# Antibody substitutions against an Alicyclobacillus hemerythrin domain-containing protein

Target sequence: MTGPALRHLESHHAIHEYARQEAEAMTALLERAVERQETGLAVQIAYVLIEHWETRTLCHAASEEQGLYPEIVRLEPDKESVVHTLTRDHELMRMAVEEIKELLHNDEPIVEAVRRFHLLLWVENMHSRDEERRLIATLNKRPETAS

Starting antibody Fv: VH: QVQLVQSGAEVKKPGASVKVSCKASGYTFTLLIISWVRQAPGQGLEWMGVILDDVYTKYAQKLQGRVTMTTDTSTSTAYMELRSLRSDDTAVYYCARYFPGYFHVWGQGTTVTVSS VL: DIQMTQSPSSLSASVGDRVTITCRASEDIEKYLSWYQQKPGKAPKLLIYAADKLQTGVPSRFSGSGSGTDFTLTISSLQPEDFATYYCQQDGYGVTFGQGTKLEIK

Predicted starting complex, target first:
């Protein structure tokens, strides 16, 4: 595998792991604010966490959809169905972020936003493991595929 | 509008510790998301670490074991303590508001001089 | 750690010149790059984040471009107040600053 996006696979993984650790920490802060009944603070943390998801993990997901995933399919066309499955995970995360925004806009109970932030972490974690097992770890090991 | 005000200059001997404070004001947010960056005389910027309130810290590898970052949410103040000071720890120490990876609000800086 | 290398380390230019400063990351950092301006005795000031997004209140003569490993800060028409040192900073994972570029006005 010799494409530009494929030469940087380890940095893609590290970027993802770093963002997940930060999202986990901010979600813990949100839970604590809710447990302490600090509703104003909880809403502020929720908006910070939305921005974090949009600017970090979902921005990285868009980069994968525009770079890494098309490059993998170009070099290994039999990976197209795996790439579509992984792209669906990204769409689920985008939908969850939009639901959180609607919950906050409509003044729904903050606990419903907390549940969606945990859903995001769960989906992202499953997605990351699936991406590694089914896409990254199985990439081309054949010598004759050099371009 | 968050503003960050740091404690005053410090002069220390090698082997001592220093604790710099960074007080946040601007009543829109009480969440302390603070990174620390230092700059030795005539040198560039060096990241030291980040704290997300009291639940998450990450330190630069070269400082691991010598640095501790804490917060006091009751006073909206973040602290950075650097132990076992050496002369090459002489620098201006900045706190900056962390927002996913970039620093748009900075404190005024605290000069720490380490000399025998 | 990701190393950030700026070029040039210093330059001199005249008011009105177009100035270009480059920054190279040792690993792919997508668009997780910011540019800062620092004047003597002052804290750094954010100019550009996410490689190409202009921070609020920063003059439009400043622009950023690039992704992956190669990034550029451009000042389209240099002004006297642009005398400063410029730093790039990555936040893909960890945080690393470039060594700085000193811009002197002739």
């Amino acid at each position: 595998m010799t494409g530009p996006a494929l030469r940087h696979l380890e940095s893609h993984h590290a970027i993802h792991e770093y963002a997940r650790q930060e999202a986990e920490a901010m979600t813990a802060l949100l839970e604590r604010a809710v447990e302490r009944q600090e509703t104003g603070l909880a809403v502020q943390i929720a908006y910070v966490l939305i921005e974090h998801w949009e600017t970090r993990t979902l921005c990285h997901a868009a980069s994968e959809e525009q770079g890494l995933y098309p490059e993998i399919v170009r070099l290994e066309p039999d990976k197209e169905s795996v790439v579509h499955t992984l792209t669906r995970d990204h769409e689920l995360m985008r939908m969850a972020v939009e639901e959180i925004k609607e919950l906050l806009h409509n003044d729904e109970p903050i606990v419903e936003a907390v549940r969606r932030f945990h859903l995001l972490l769960w989906v992202e974690n499953m997605h990351s493991r699936d991406e590694e097992r089914r896409l990254i770890a199985t990439l081309n090991k054949r010598p004759e595929t050099a371009s | 509008q968050v503003q960050l005000v740091q404690s005053g200059a410090e002069v220390k001997k090698p082997g001592a510790s220093v604790k710099v404070s960074c007080k946040a004001s601007g009543y829109t947010f009480t969440l302390l998301i603070i990174s620390w960056v230092r700059q030795a005389p005539g040198q560039g910027l060096e990241w030291m670490g980040v704290i997300l309130d009291d639940v998450y810290t990450k330190y630069a590898q070269k400082l691991q074991g010598r640095v501790t970052m804490t917060t006091d949410t009751s006073t909206s103040t973040a602290y950075m303590e650097l132990r076992s000071l050496r002369s090459d720890d002489t620098a201006v120490y900045y706190c900056a508001r962390y927002f996913p990876g970039y620093f748009h609000v900075w404190g005024q800086g605290t000069t720490v001089t380490v000399s025998s | 750690d990701i190393q950030m290398t700026q070029s040039p380390s210093s330059l001199s230019a005249s008011v009105g010149d177009r100035v270009t400063i480059t920054c190279r990351a040792s690993e792919d950092i997508e668009k997780y790059l910011s540019w800062y301006q620092q004047k003597p005795g002052k804290a750094p000031k954010l100019l550009i984040y996410a490689a190409d997004k202009l921070q609020t209140g920063v003059p439009s003569r400043f622009s950023g471009s690039g992704s992956g490993t190669d990034f550029t800060l451009t000042i389209s028409s240099l002004q006297p107040e642009d005398f400063a040192t410029y730093y790039c900073q990555q936040d893909g994972y960890g945080v690393t600053f470039g060594q700085g570029t000193k811009l002197e006005i002739k």

The site on this hemerythrin domain-containing protein is helical. The heavy chain meets a nonpolar patch of target A25, M26, L29 and I45, along with charged R32, while the light chain covers target I15 and several histidines. Both reach target R56.

Numbering is sequential along each chain. All structures and effects on binding are a prediction model's presumably reasonable estimates, and none has been measured.

## Light-chain Y93N

Asparagine replaces light-chain Y93, which lies against target S11, A14 and Y18 in CDR-L3. The substitution is predicted to be tolerated, without a gain, and is not kept. Asparagine only grazes A14 and Y18, suggesting that the ring is dispensable.

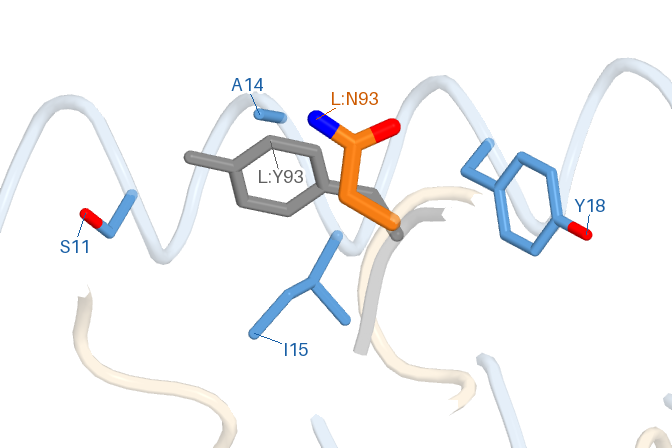
Light-chain Y93N, with the old side chain gray, the new one orange, and target S11, A14, I15 and Y18 blue. These views use one predicted model apiece and draw its polar contacts as dashes; a bond that most other predictions lack is treated as absent in the text.

## Light-chain E27M

In CDR-L1, light-chain E27, which just reaches target S11, becomes methionine. The mutant ranks about level with the start and is set aside. Methionine rests against target E10 and S11, perhaps too peripherally to matter.

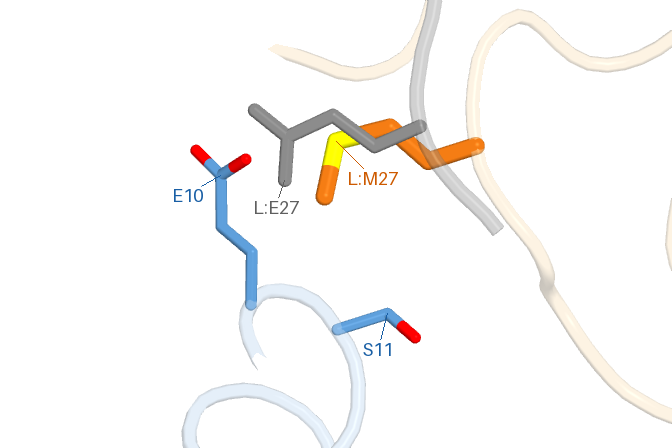
Light-chain E27M beside target E10 and S11.

## Heavy-chain Y102S and light-chain E30T

Serine replaces heavy-chain Y102, which brushes target E51, and threonine replaces light-chain E30, which hydrogen-bonds to target H12 and H60. Predicted affinity falls sharply. No reliable binding geometry emerges, and neither substitution can be blamed alone.

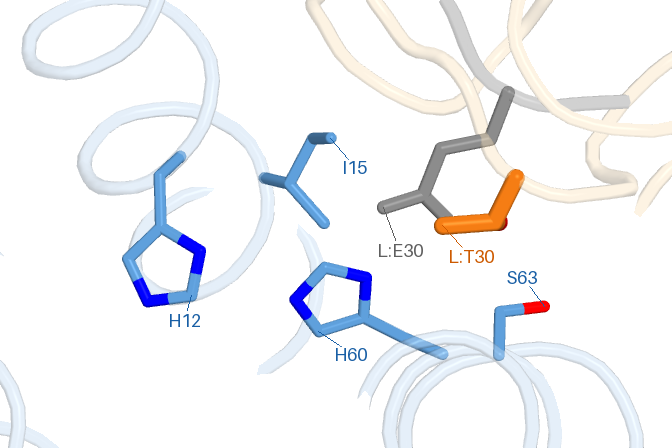
Light-chain E30T with target H12, I15, H60 and S63.

## Heavy-chain P100E

Heavy-chain P100, in CDR-H3, sits against target H52 and R56 and here becomes glutamate. The mutant ranks far lower. Its placement is uncertain, but proline restricts the backbone and may hold this loop in shape.

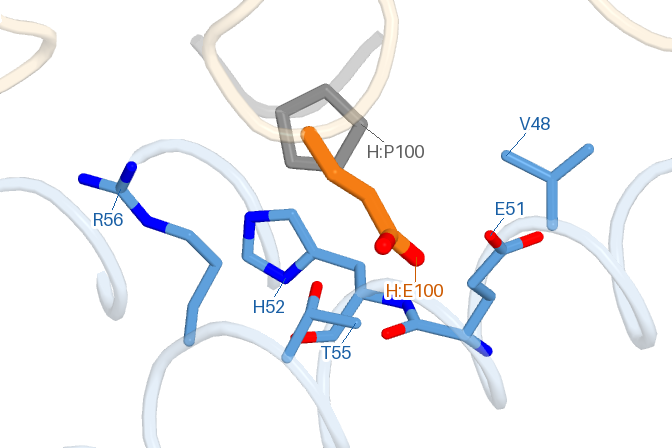
Heavy-chain P100E, overlaid on the earlier pose, near target E51, H52 and R56.

## Heavy-chain T28Q and P100E

The same proline substitution is paired with glutamine at heavy-chain T28, whose backbone hydrogen-bonds to target Q44. The pair is predicted to destabilize the complex severely. No dependable pose results, and P100E alone could account for the loss.

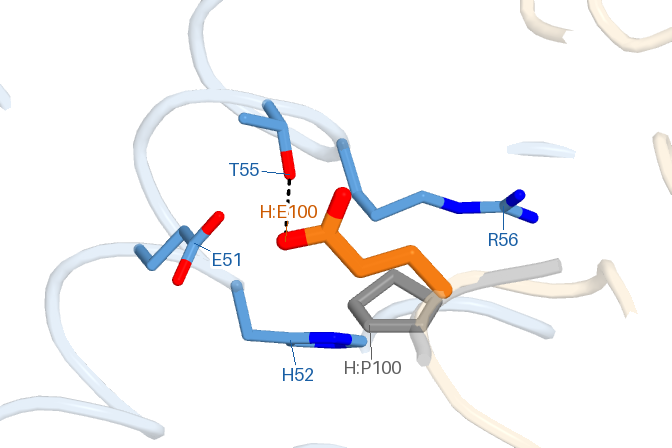
Heavy-chain P100E with target E51, H52, T55 and R56.

## Heavy-chain L31G

Glycine replaces heavy-chain L31, the CDR-H1 residue contacting target I45. Computed binding goes down steeply. The new interface is uncertain; glycine probably both removes hydrophobic packing and loosens the loop.

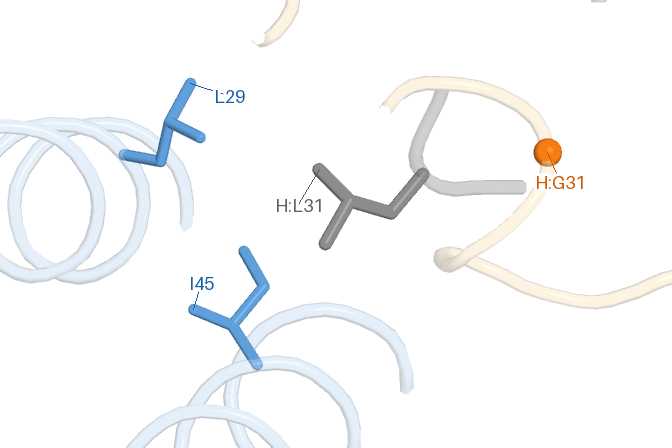
Heavy-chain L31G, overlaid on the earlier pose, near target L29 and I45.

## Heavy-chain F29T and light-chain Y93I

Heavy-chain F29, against target Q44, becomes threonine, while light-chain Y93, against target S11, A14 and Y18, becomes isoleucine. Predicted affinity is essentially unchanged, so the start remains the best design so far. Threonine makes no lasting contact, and isoleucine meets target S11, A14 and I15. Neither ring appears essential.

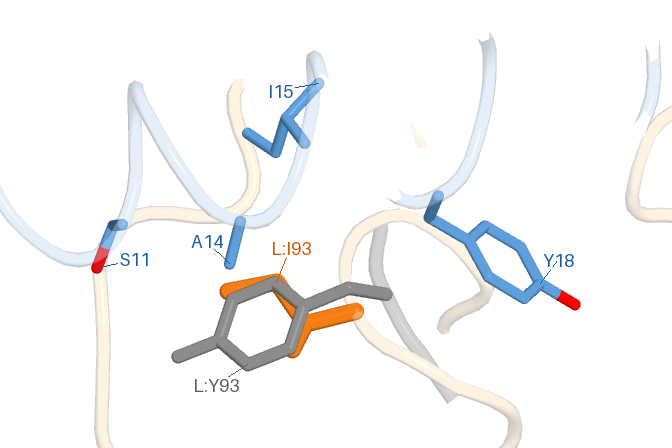
Light-chain Y93I among target S11, A14, I15 and Y18.

## Heavy-chain L52N and light-chain E30D

Asparagine replaces heavy-chain L52, which touches target M26 from CDR-H2, and aspartate replaces light-chain E30, the partner of target H12 and H60. The combination is predicted to be highly damaging. It cannot be placed with confidence. A polar amide may suit the nonpolar patch poorly, although this mutant does not separate the two effects.

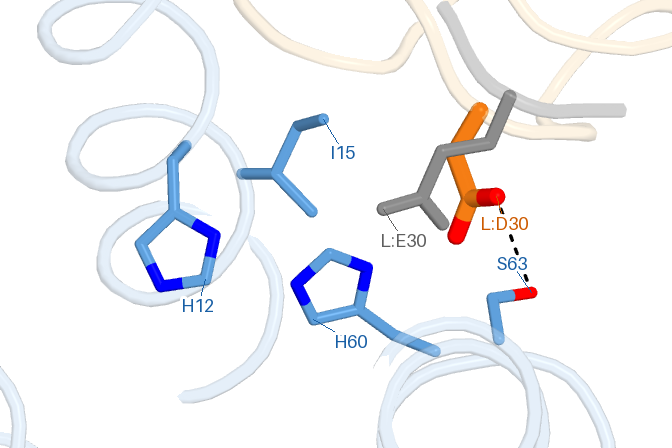
Light-chain E30D near target H12, I15, H60 and S63.

## Heavy-chain D53L

Heavy-chain D53, which contacts target L29 and forms a salt bridge with target R32, becomes leucine. The mutant ranks much lower. No trustworthy pose is available, but losing the charge that pairs with R32 is a likely cause.

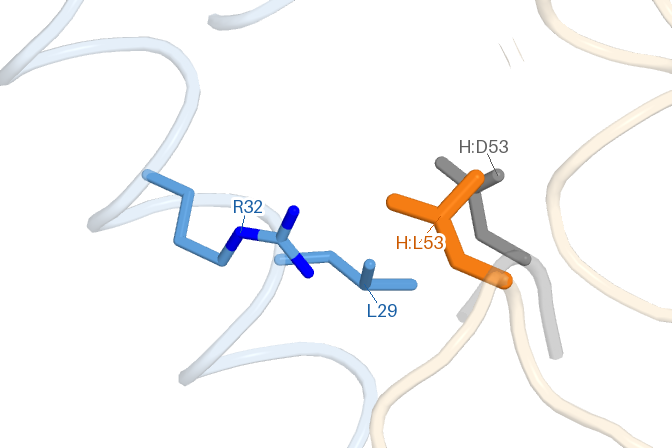
Heavy-chain D53L beside target L29 and R32.

## Heavy-chain G101N

Asparagine adds a side chain at heavy-chain G101, which scarcely contacts target R56. Computed binding goes down, even though the new residue leans on R56. CDR-H3 may need glycine's small size or backbone freedom more than added contact.

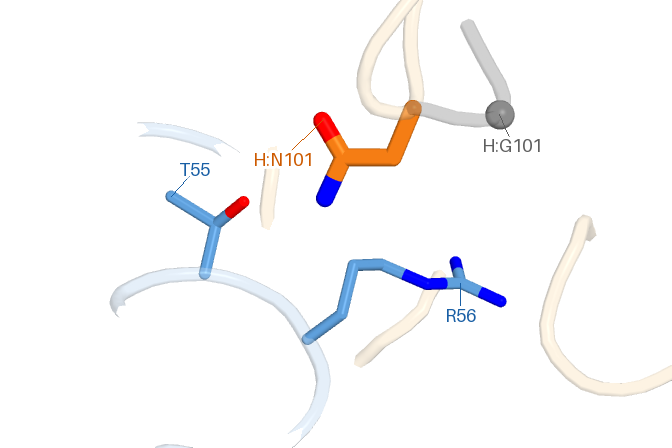
Heavy-chain G101N next to target T55 and R56.

## Light-chain Y32F

Light-chain Y32, in CDR-L1, lies against target I15 and R56 and hydrogen-bonds to the R56 backbone. Phenylalanine removes its hydroxyl. Predicted affinity rises greatly, making this the best design so far and the parent of what follows.

The ring loses the hydrogen bond, keeps its packing and adds target C59. Burying a hydroxyl means stripping away its water, a cost that the hydrogen bond may not have repaid.

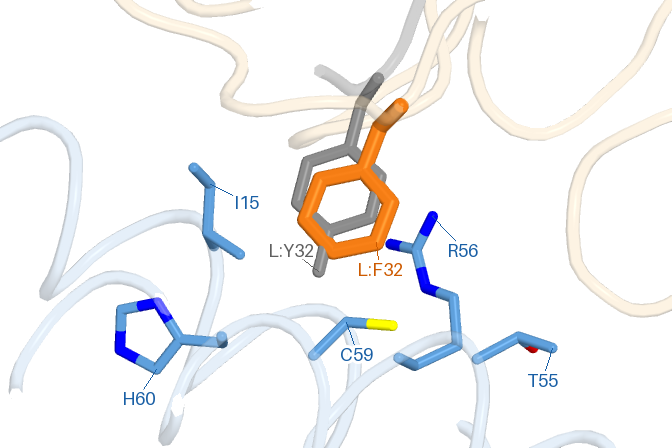
Light-chain Y32F among target I15, R56, C59 and H60.

## Heavy-chain P100I

Isoleucine takes the place of heavy-chain P100 against target H52 and R56. The mutant ranks far lower than the best design so far. It keeps both contacts and also touches target E51, so contacts do not explain the loss; loop shape may.

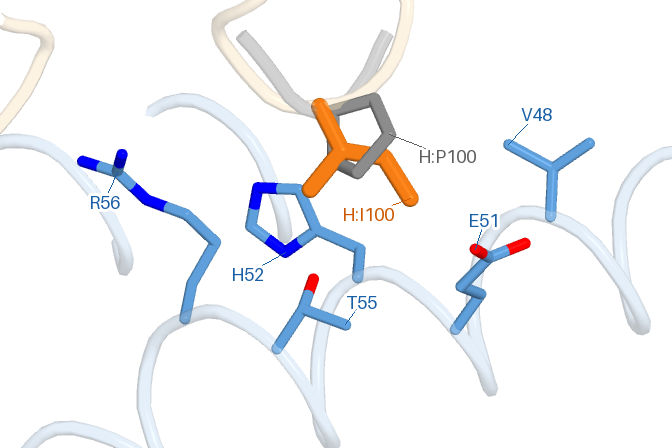
Heavy-chain P100I near target E51, H52 and R56.

## Heavy-chain P100M and light-chain G94F

Methionine replaces the same proline, and phenylalanine replaces light-chain G94, which skims target Y18. Together they are predicted to destabilize the complex greatly. Methionine meets target V48, E51 and H52 but leaves R56, phenylalanine gains no packing, and heavy-chain Y98 loses a hydrogen bond to Y18. Proline's removal is again a plausible cause, though G94F may contribute.

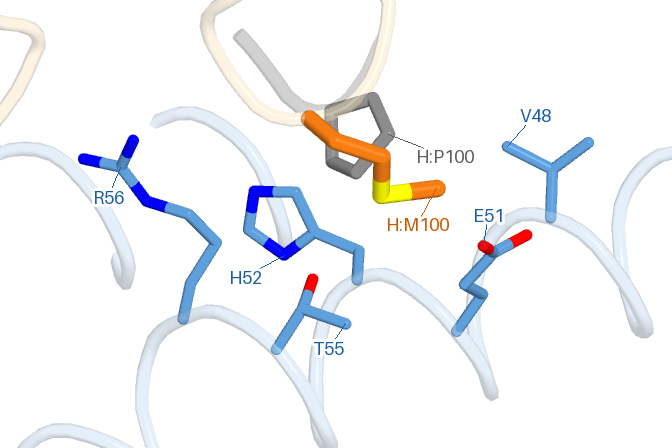
Heavy-chain P100M with target V48, E51, H52 and R56.

## Heavy-chain L52V and Y102S

In the best design so far, heavy-chain L52 lightly touches target E22, A25, M26 and L29, and heavy-chain Y102 hydrogen-bonds to target E51. They become valine and serine, respectively. Predicted affinity falls a long way. Valine only brushes L29, serine has no stable contact, and the bond from heavy-chain Y98 to target Y18 disappears. Either side chain, or both, may be too short.

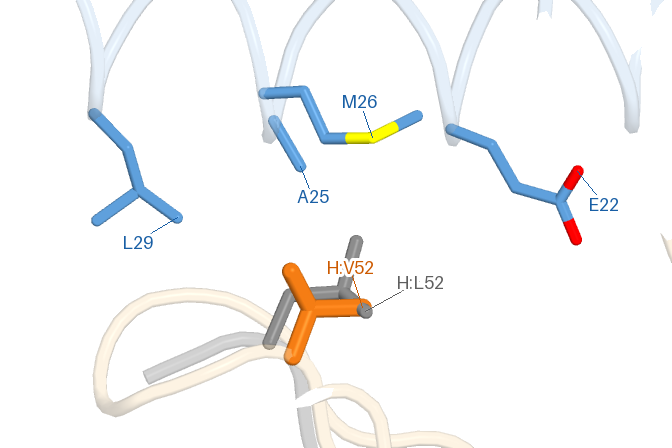
Heavy-chain L52V facing target E22, A25, M26 and L29.

## Light-chain E30D and D91S

Aspartate replaces light-chain E30, which hydrogen-bonds to target H12 and H60, and serine replaces light-chain D91, which forms a salt bridge with target R56. The pair is predicted to be advantageous and is kept.

The new aspartate bonds to target H60 and S63, while serine gives up the salt bridge but retains the backbone hydrogen bond to R56. Light-chain K31 and F32 gain contact with target C59 and H60, respectively, although hydrogen bonds to target S11 and Q21 are lost. A closer fit of CDR-L1 may outweigh these losses, but neither substitution can be credited alone.

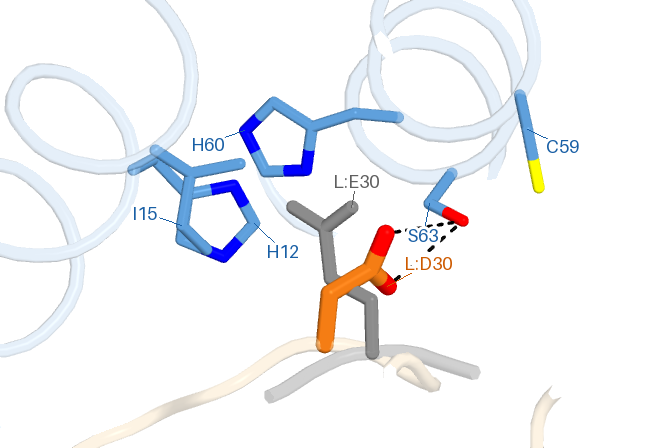
Light-chain E30D with target H12, I15, C59, H60 and S63.

## Light-chain Y32F, E30D and D91S together

The best design overall carries these substitutions, ranks far higher than the start and has a confidently predicted interface.

Final sequence: VH: QVQLVQSGAEVKKPGASVKVSCKASGYTFTLLIISWVRQAPGQGLEWMGVILDDVYTKYAQKLQGRVTMTTDTSTSTAYMELRSLRSDDTAVYYCARYFPGYFHVWGQGTTVTVSS VL: DIQMTQSPSSLSASVGDRVTITCRASEDIDKFLSWYQQKPGKAPKLLIYAADKLQTGVPSRFSGSGSGTDFTLTISSLQPEDFATYYCQQSGYGVTFGQGTKLEIK

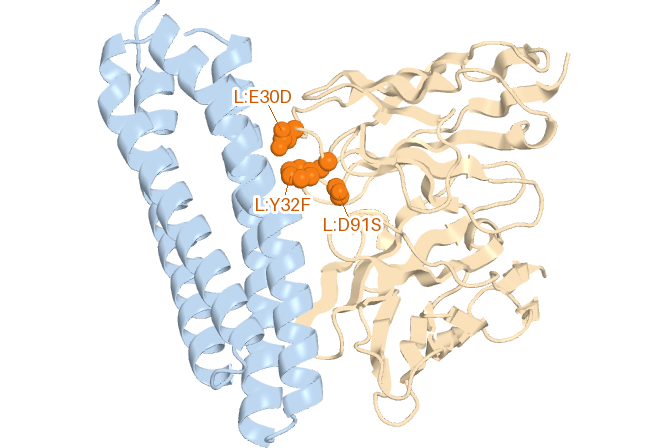
The final complex, with the target pale blue, the antibody pale orange and the substituted side chains as orange spheres.

## What the target wants from a binder

The predictions most clearly favor phenylalanine over tyrosine at light-chain 32, against target I15, R56 and C59. They also favor, as a pair, a short acid at light-chain 30 facing target H60 and S63 and serine at light-chain 91. Target R56 is then held by packing and by backbone hydrogen bonds from light-chain S91 and G92.

The favored design covers the nonpolar patch with hydrophobic heavy-chain L31, I33, L52, V55 and F99, pairs acidic heavy-chain D53 and D54 with target R32, and keeps heavy-chain P100 and G101. Light-chain 27 and 93 and heavy-chain 29 tolerate the substitutions tried, without benefit.

The predictions argue against replacing heavy-chain P100, enlarging G101, stripping the L31 side chain or removing the D53 charge. Heavy-chain L52 and Y102 are probably also best retained, though that evidence comes only from paired substitutions.